Interviewer: The target is a metal-sensitive transcriptional regulator from Bacillota: MNTDKKKMINRLKRAEGQLRGIQKMIEEDQECIDIVTQLSAVRSSINSMMGMVIAQKVQDCITHPSENPEEQEARLAQAINLIIKK

The starting antibody Fv, with VH and VL each numbered sequentially, is: VH: QVQLVQSGAEVKKPGASVKVSCKASGYTFTDFLINWMRQAPGQGLEWMGWINPYNGEATYADKFQGRVTFTLDTSISTAYMELSRLRSDDTAVYYCARWKTVTPDEQREYWGQGTLVTVSS VL: DVVMTQSPLSLPVTLGQPASISCRSSQSEKHKNKLNVFHWYLQKPGQSPQLLIYLTIFRLSGVPDRFSGSGSGTDFTLKISRVEAEDVGVYYCMQLLGFRLTFGQGTKLEIK

Folding the sequences together gives this model.
Amino acid sequence: MNTDKKKMINRLKRAEGQLRGIQKMIEEDQECIDIVTQLSAVRSSINSMMGMVIAQKVQDCITHPSENPEEQEARLAQAINLIIKK
Amino acid sequence: QVQLVQSGAEVKKPGASVKVSCKASGYTFTDFLINWMRQAPGQGLEWMGWINPYNGEATYADKFQGRVTFTLDTSISTAYMELSRLRSDDTAVYYCARWKTVTPDEQREYWGQGTLVTVSS
Amino acid sequence: DVVMTQSPLSLPVTLGQPASISCRSSQSEKHKNKLNVFHWYLQKPGQSPQLLIYLTIFRLSGVPDRFSGSGSGTDFTLKISRVEAEDVGVYYCMQLLGFRLTFGQGTKLEIK
Repeated sequence: MNTDKKKMINRLKRAEGQLRGIQKMIEEDQECIDIVTQLSAVRSSINSMMGMVIAQKVQDCITHPSENPEEQEARLAQAINLIIKK
Repeated sequence: QVQLVQSGAEVKKPGASVKVSCKASGYTFTDFLINWMRQAPGQGLEWMGWINPYNGEATYADKFQGRVTFTLDTSISTAYMELSRLRSDDTAVYYCARWKTVTPDEQREYWGQGTLVTVSS
Repeated sequence: DVVMTQSPLSLPVTLGQPASISCRSSQSEKHKNKLNVFHWYLQKPGQSPQLLIYLTIFRLSGVPDRFSGSGSGTDFTLKISRVEAEDVGVYYCMQLLGFRLTFGQGTKLEIK
């Protein structure tokens, strides 16, 4: 397994654990502010992971060009534009 | 412990050539591009190009096309930059850097310490 | 190759006040579908440049949240909501366009 892929999967597993913790907070009727704060932390983690996924794909495009590099480049450019405009 | 160690400072006359080495350690050399930049005294950064150690292909910035050559010796994990027909405005600190986009475990790009090349008449 | 134009080139700021740095790419319509990646770097005195913001908007881990990036197309902005003494240095924008890199001229941020 690619080391970068394994690291990204581990980050996702960490986020899964955070989400399970939030489920328990809801079951225990914890305060809304506390639940939203934890949800915000998960959102920030996922957002960071999106940046890392795209950055890794940029790396791959440059170091290992496909047989159709112009099409690969155009698709990646579109994905980046979607993330940035949000 | 990724490390890029560059060769020492050089003093050259106009018209000569200079070759700067960049020895990499702490990672698989062929997995990452080597980026070459320079910075003249009191000036900004200038990209010179990069080389892919996996396949040996180099890309040169337009300004340096025809004057700069990037080469490799993968047996010693070393990249080289040679700049020919030196002029006084080539006086600068020359950097190699391992180019890598952000990964989950890496918080920074890795740069060599820089090599001062002085071109004086 | 394209030219990245930074503004301002010199930026004196009072501690605790906001700062804003802009970059404009000279790219044209022919680059419309090319890969367009944009980063911000800080170079402190005596150090190599360090990455702050990648892919226009993403802070590198450890970069304070007072730093934010925005922009699209040809215009890009770095903002610091409240400048601190540790923020002093030269800021560079960098564009990767069609697998070629271009740095801006740099913006020297100082505390006045």

Designer: All structures and binding outcomes here are computational predictions, and none has been measured.

Interviewer: Should VH L33->Q, in CDR-H1, be considered a predicted gain in binding?

Designer: No, it is predicted to lose a great deal, so the starting design remains the incumbent. Leucine rests against target I62 and T63, whereas the glutamine variant cannot be placed reliably. A polar amide probably makes a poor partner for that isoleucine.

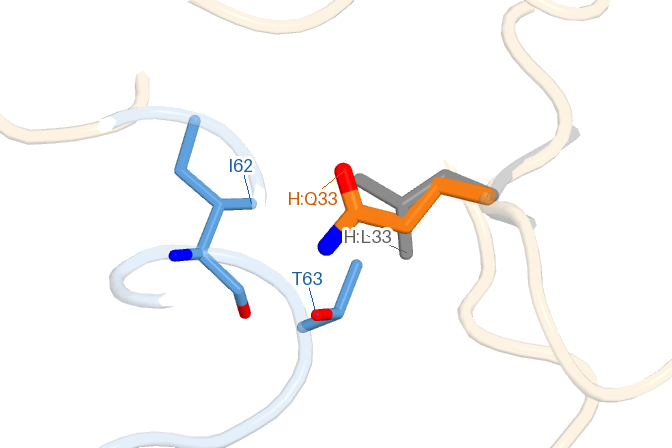
VH L33->Q laid onto the earlier design's pose, with the old side chain gray, the new one orange, and target I62 and T63 blue. Each close-up shows one of several predicted models, with close polar atoms joined by dashes; only those that persist from model to model count as bonds in the text.

Interviewer: Would VH L33->P be expected to bind better or worse than the incumbent?

Designer: Better, by prediction, and it becomes the incumbent. Proline keeps the contacts with target I62 and T63, although VH P104 loses its backbone hydrogen bond to target R11 and VL L55 leaves target G51. The compact ring may supply nonpolar contact while steadying the loop, but the contacts alone don't explain the gain.

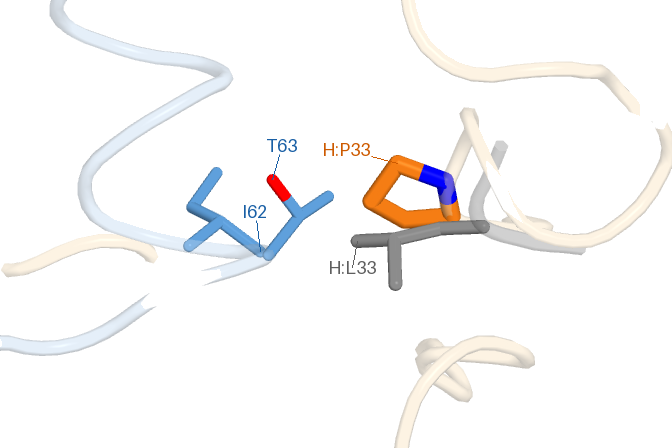
VH L33->P beside target I62 and T63.

Interviewer: Is it correct to say that VL F58->S, in CDR-L2, outperforms the incumbent?

Designer: No, it is predicted to underperform. Phenylalanine lies across target N47, M50, G51 and I54, and with serine there is no dependable binding arrangement. Glycine leaves room on a helix face for a broad ring, and a small polar side chain probably cannot cover that patch.

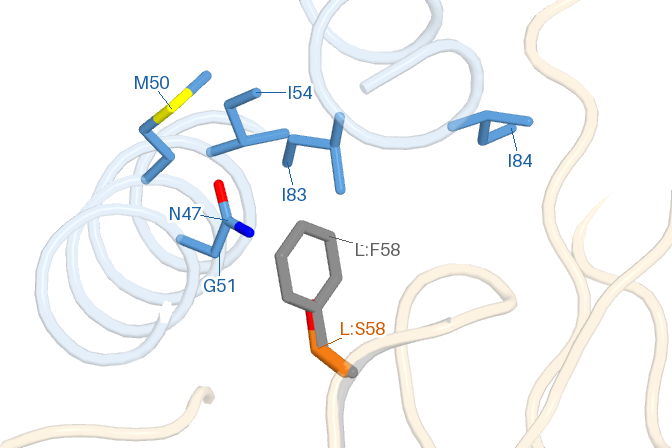
VL F58->S with target N47, M50, G51 and I54.

Interviewer: Would modelled binding be weaker or stronger with the neighbouring change, VL I57->V?

Designer: Probably neither; the predictions are roughly equal, so isoleucine stays. Both branched, nonpolar side chains touch target I84, which suggests that isoleucine's extra carbon adds little.

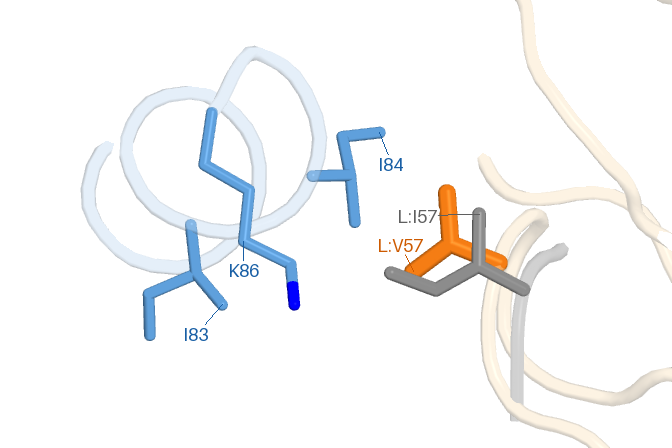
VL I57->V near target I83, I84 and K86.

Interviewer: Tighter or looser predicted binding after VL L35->V, in CDR-L1?

Designer: Neither, really, and the incumbent stands. Leucine contacts target V58, E73 and L76. Valine gives up V58, picks up target A77 and I80, and keeps the backbone hydrogen bond to E73. One set of nonpolar contacts seems to substitute for another.

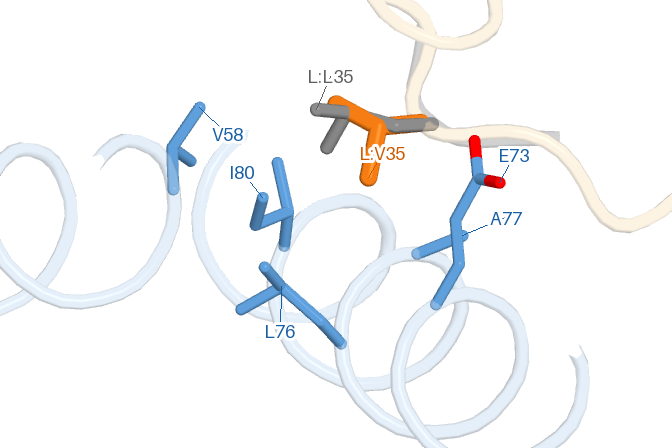
VL L35->V among target V58, E73, L76, A77 and I80.

Interviewer: Should VL N33->K, in the same loop, count as a gain?

Designer: No, computed binding is neutral, and asparagine stays. It only grazes target A74 and A77, and lysine merely adds a brush with target E73. The opposite charges could attract, but no salt bridge appears.

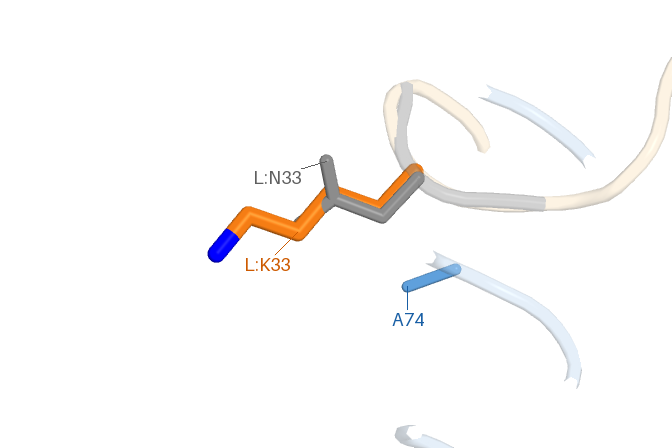
VL N33->K near target A74.

Interviewer: Would VH P104->D, in CDR-H3, fare better or worse than the incumbent?

Designer: Neither; predicted binding is about the same, so proline remains. Its ring meets target K7, M8, R11 and M52. Aspartate keeps M52 and forms a salt bridge with R11, while VH V102 shifts from target M52 to Q56. The new charge pair may just offset the lost packing.

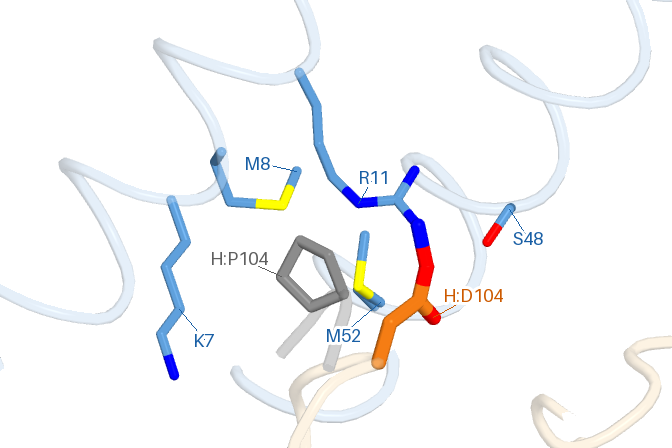
VH P104->D with target K7, M8, R11 and M52.

Interviewer: Is it fair to say that VL F99->H, in CDR-L3, outperforms the incumbent?

Designer: No, predicted performance is on par, and the change is not kept. Phenylalanine contacts target V58, C61, I62 and E73. Histidine retains I62 and E73 and hydrogen-bonds to the latter. VL L35 and VL L96 gain contact with target I62, but target E73 loses its contact with VL K34 and its bond to the VL L35 backbone. These exchanges appear to cancel.

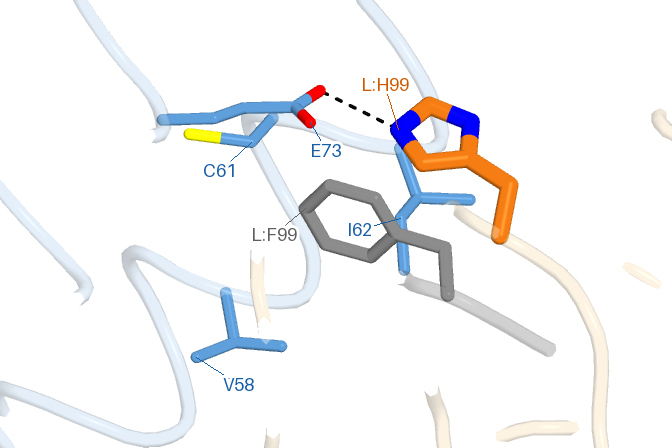
VL F99->H against target V58, C61, I62 and E73.

Interviewer: Would VL F99->W make the expected binding weaker or stronger?

Designer: Weaker, most likely, so phenylalanine stays. Tryptophan reaches the same target residues, but VL K34 loses target E73, VL L35 loses target V58, and VH V102 loses target M52. I infer that the bulkier double ring disturbs its neighbours at a site better sized for a single ring.

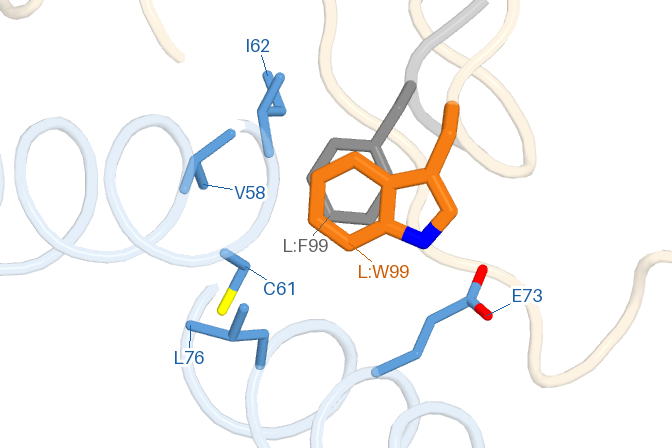
VL F99->W with target V58, C61, I62, E73 and L76.

Interviewer: Tighter or looser in the predictions after VH N52->H, in CDR-H2?

Designer: Looser, as modelled, and asparagine is retained. Its amide hydrogen-bonds to the backbone of target I62. Histidine instead leans on target T63 without that bond, and VH F32 loses contact with target Q59. The small amide probably has a geometry that suits the target backbone better.

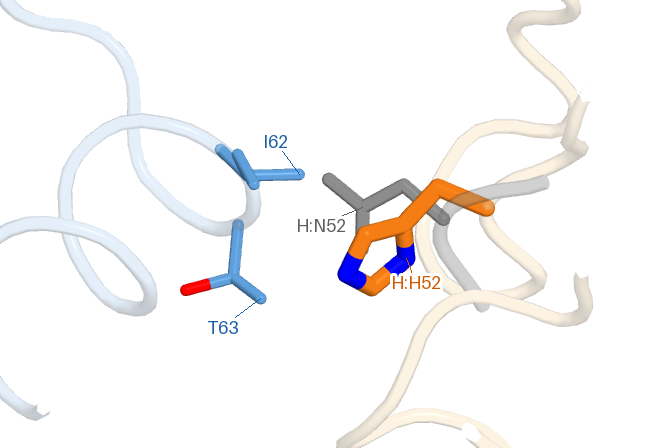
VH N52->H beside target I62 and T63.

Interviewer: Should VH T103->S, in CDR-H3, be considered a gain?

Designer: Yes, it is predicted to gain binding, and it joins VH P33 in the incumbent. Threonine sits against target D4, while serine only skims target D4 and M52. VH T101 gains a hydrogen bond to the backbone of target A55, and VH P104 reaches D4. Against that, some packing on target T63, M52 and R11 goes, and VH D105 approaches the like-charged D4. Removing the methyl may let the loop settle differently, though the contacts give a mixed picture.

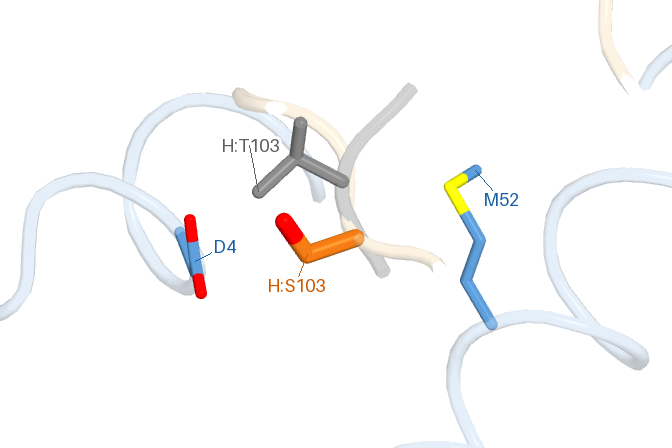
VH T103->S near target D4 and M52.

Interviewer: Would VL L35->I be expected to bind better or worse than this incumbent?

Designer: About the same in the predictions, so leucine stays. Isoleucine keeps target V58 and the backbone bond to target E73, and adds target L76, A77 and I80. VL Y54 gains a hydrogen bond to the backbone of target M52, while VH P33 loses target I62. As with valine, reaching more of this surface brings no evident benefit.

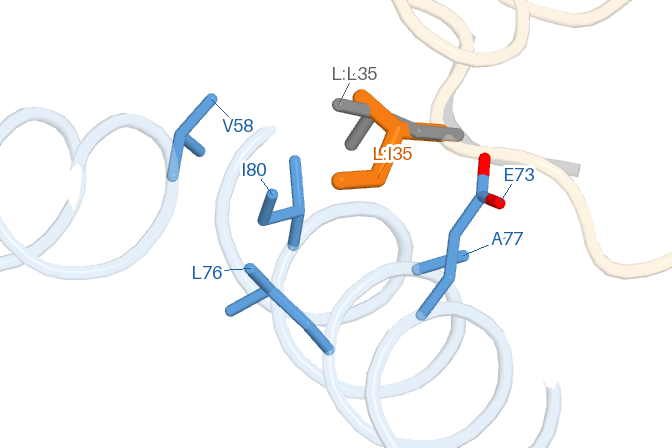
VL L35->I among target V58, E73, L76, A77 and I80.

Interviewer: Is it correct that VL F58->Y outperforms the incumbent?

Designer: No, it underperforms in the predictions and is dropped. Tyrosine keeps target N47 and G51 but trades the nonpolar target M50 and I54 for S48. VH K100 gains a salt bridge to target D4 and a hydrogen bond to target Q56, apparently without compensating. Together with the serine step, this suggests that the patch prefers a ring with no polar group.

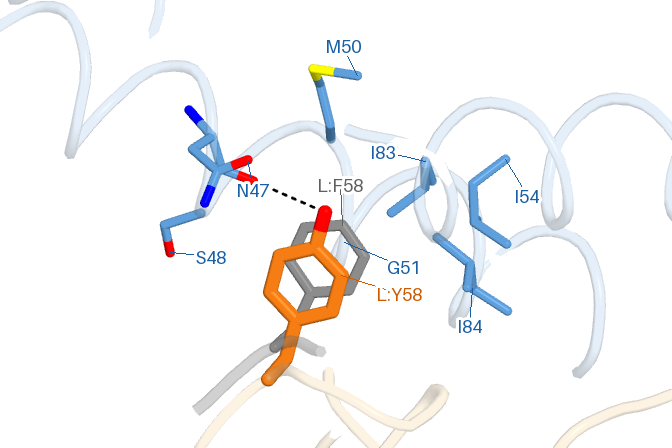
VL F58->Y with target N47, S48, M50, G51 and I54.

Interviewer: Would computed binding be weaker or stronger with VL G98->P, in CDR-L3?

Designer: Weaker is the prediction, so glycine stays. Glycine hardly reaches target E73, whereas proline presses against it. Contacts with target Q59 and A55 rearrange, and target I62 loses both its contact with VH P33 and its backbone bond to VH N52. Proline's restricted backbone may shift how the whole Fv sits.

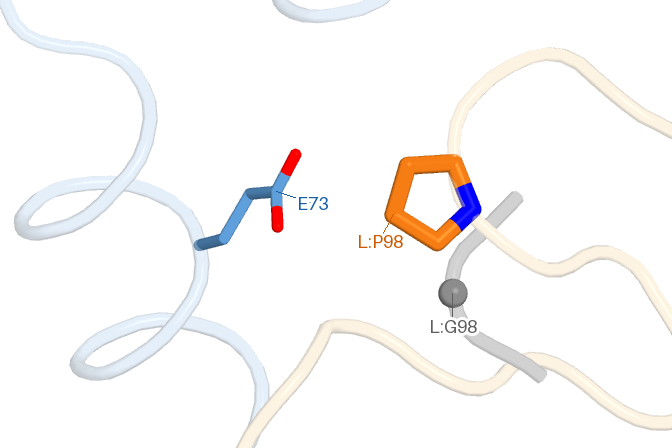
VL G98->P beside target E73.

Interviewer: Tighter or looser modelled binding after VH K100->L, in CDR-H3?

Designer: Far tighter, by prediction, and this becomes the incumbent. Lysine only brushes target Q59, and leucine scarcely meets target A55 and Q59, so direct contact doesn't explain it. Elsewhere, the VH D31 backbone gains hydrogen bonds to target Q59 and T63, and VH W99 settles against Q59, while VH T101 loses its hydrogen bonds to A55 and Q59. An uncharged side chain here may favor a different seating of the VH loops.

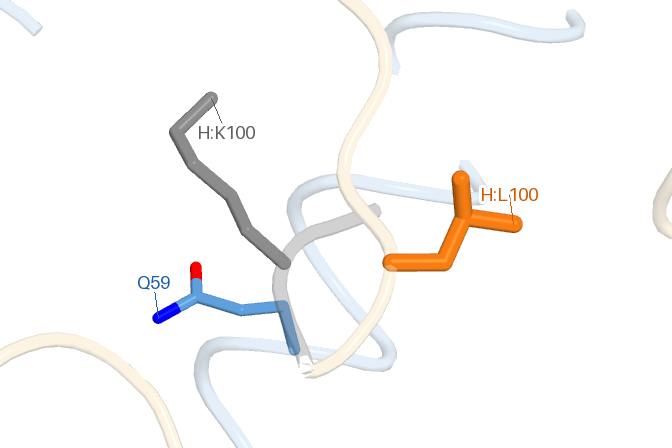
VH K100->L near target Q59.

Interviewer: Should VH Q107->V, also in CDR-H3, be considered a gain?

Designer: No, it brings a large predicted loss of binding, and glutamine stays. Glutamine lies at the fringe of target M52, and valine makes closer contact. However, the VH D31 backbone bonds to target Q59 and T63 disappear, as does the contact of VH Y54 with T63. A side chain that branches near the backbone may reshape CDR-H3 at a cost that outweighs the added packing.

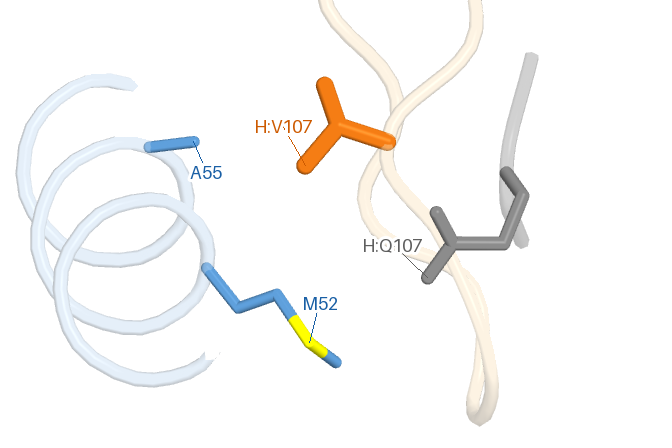
VH Q107->V near target M52 and A55.

Interviewer: Which design ranks highest overall?

Designer: The one carrying VH L33->P/T103->S/K100->L, which is predicted to bind far better than the start and has a confidently modelled interface. Its sequence is: VH: QVQLVQSGAEVKKPGASVKVSCKASGYTFTDFPINWMRQAPGQGLEWMGWINPYNGEATYADKFQGRVTFTLDTSISTAYMELSRLRSDDTAVYYCARWLTVSPDEQREYWGQGTLVTVSS VL: DVVMTQSPLSLPVTLGQPASISCRSSQSEKHKNKLNVFHWYLQKPGQSPQLLIYLTIFRLSGVPDRFSGSGSGTDFTLKISRVEAEDVGVYYCMQLLGFRLTFGQGTKLEIK

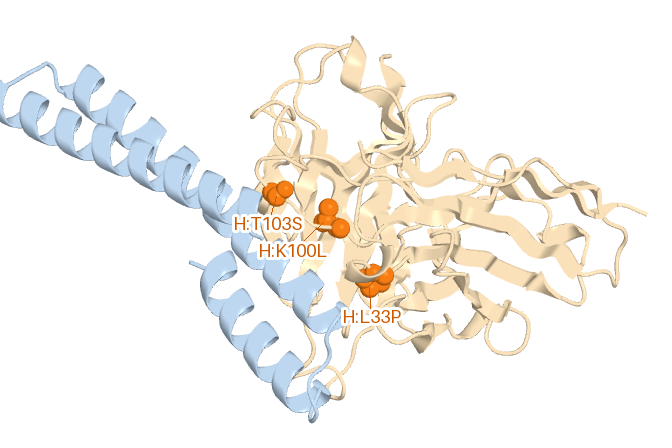
The whole final complex, with the target pale blue, the binder pale orange and the side chains of VH L33->P/T103->S/K100->L as orange spheres.

Interviewer: What does this target want from a binder?

Designer: The predictions favor nonpolar cover for its helices, supported by hydrogen bonds. VH P33, VH W50, VH W99 and VL F99 gather around target I62, while VH N52 and the VH D31 backbone supply hydrogen bonds nearby. Phenylalanine at VL 58 covers the patch around target G51. In CDR-H3, they favor leucine at VH 100, serine at VH 103 and glutamine at VH 107, perhaps for their effect on loop placement.

They tolerate valine at VL 57, valine or isoleucine at VL 35, lysine at VL 33, histidine at VL 99 and aspartate at VH 104. They disfavor glutamine at VH 33, serine or tyrosine at VL 58, tryptophan at VL 99, histidine at VH 52, proline at VL 98 and valine at VH 107. Above all, they argue against gaining local packing at the expense of the hydrogen bonds around target Q59, I62 and T63.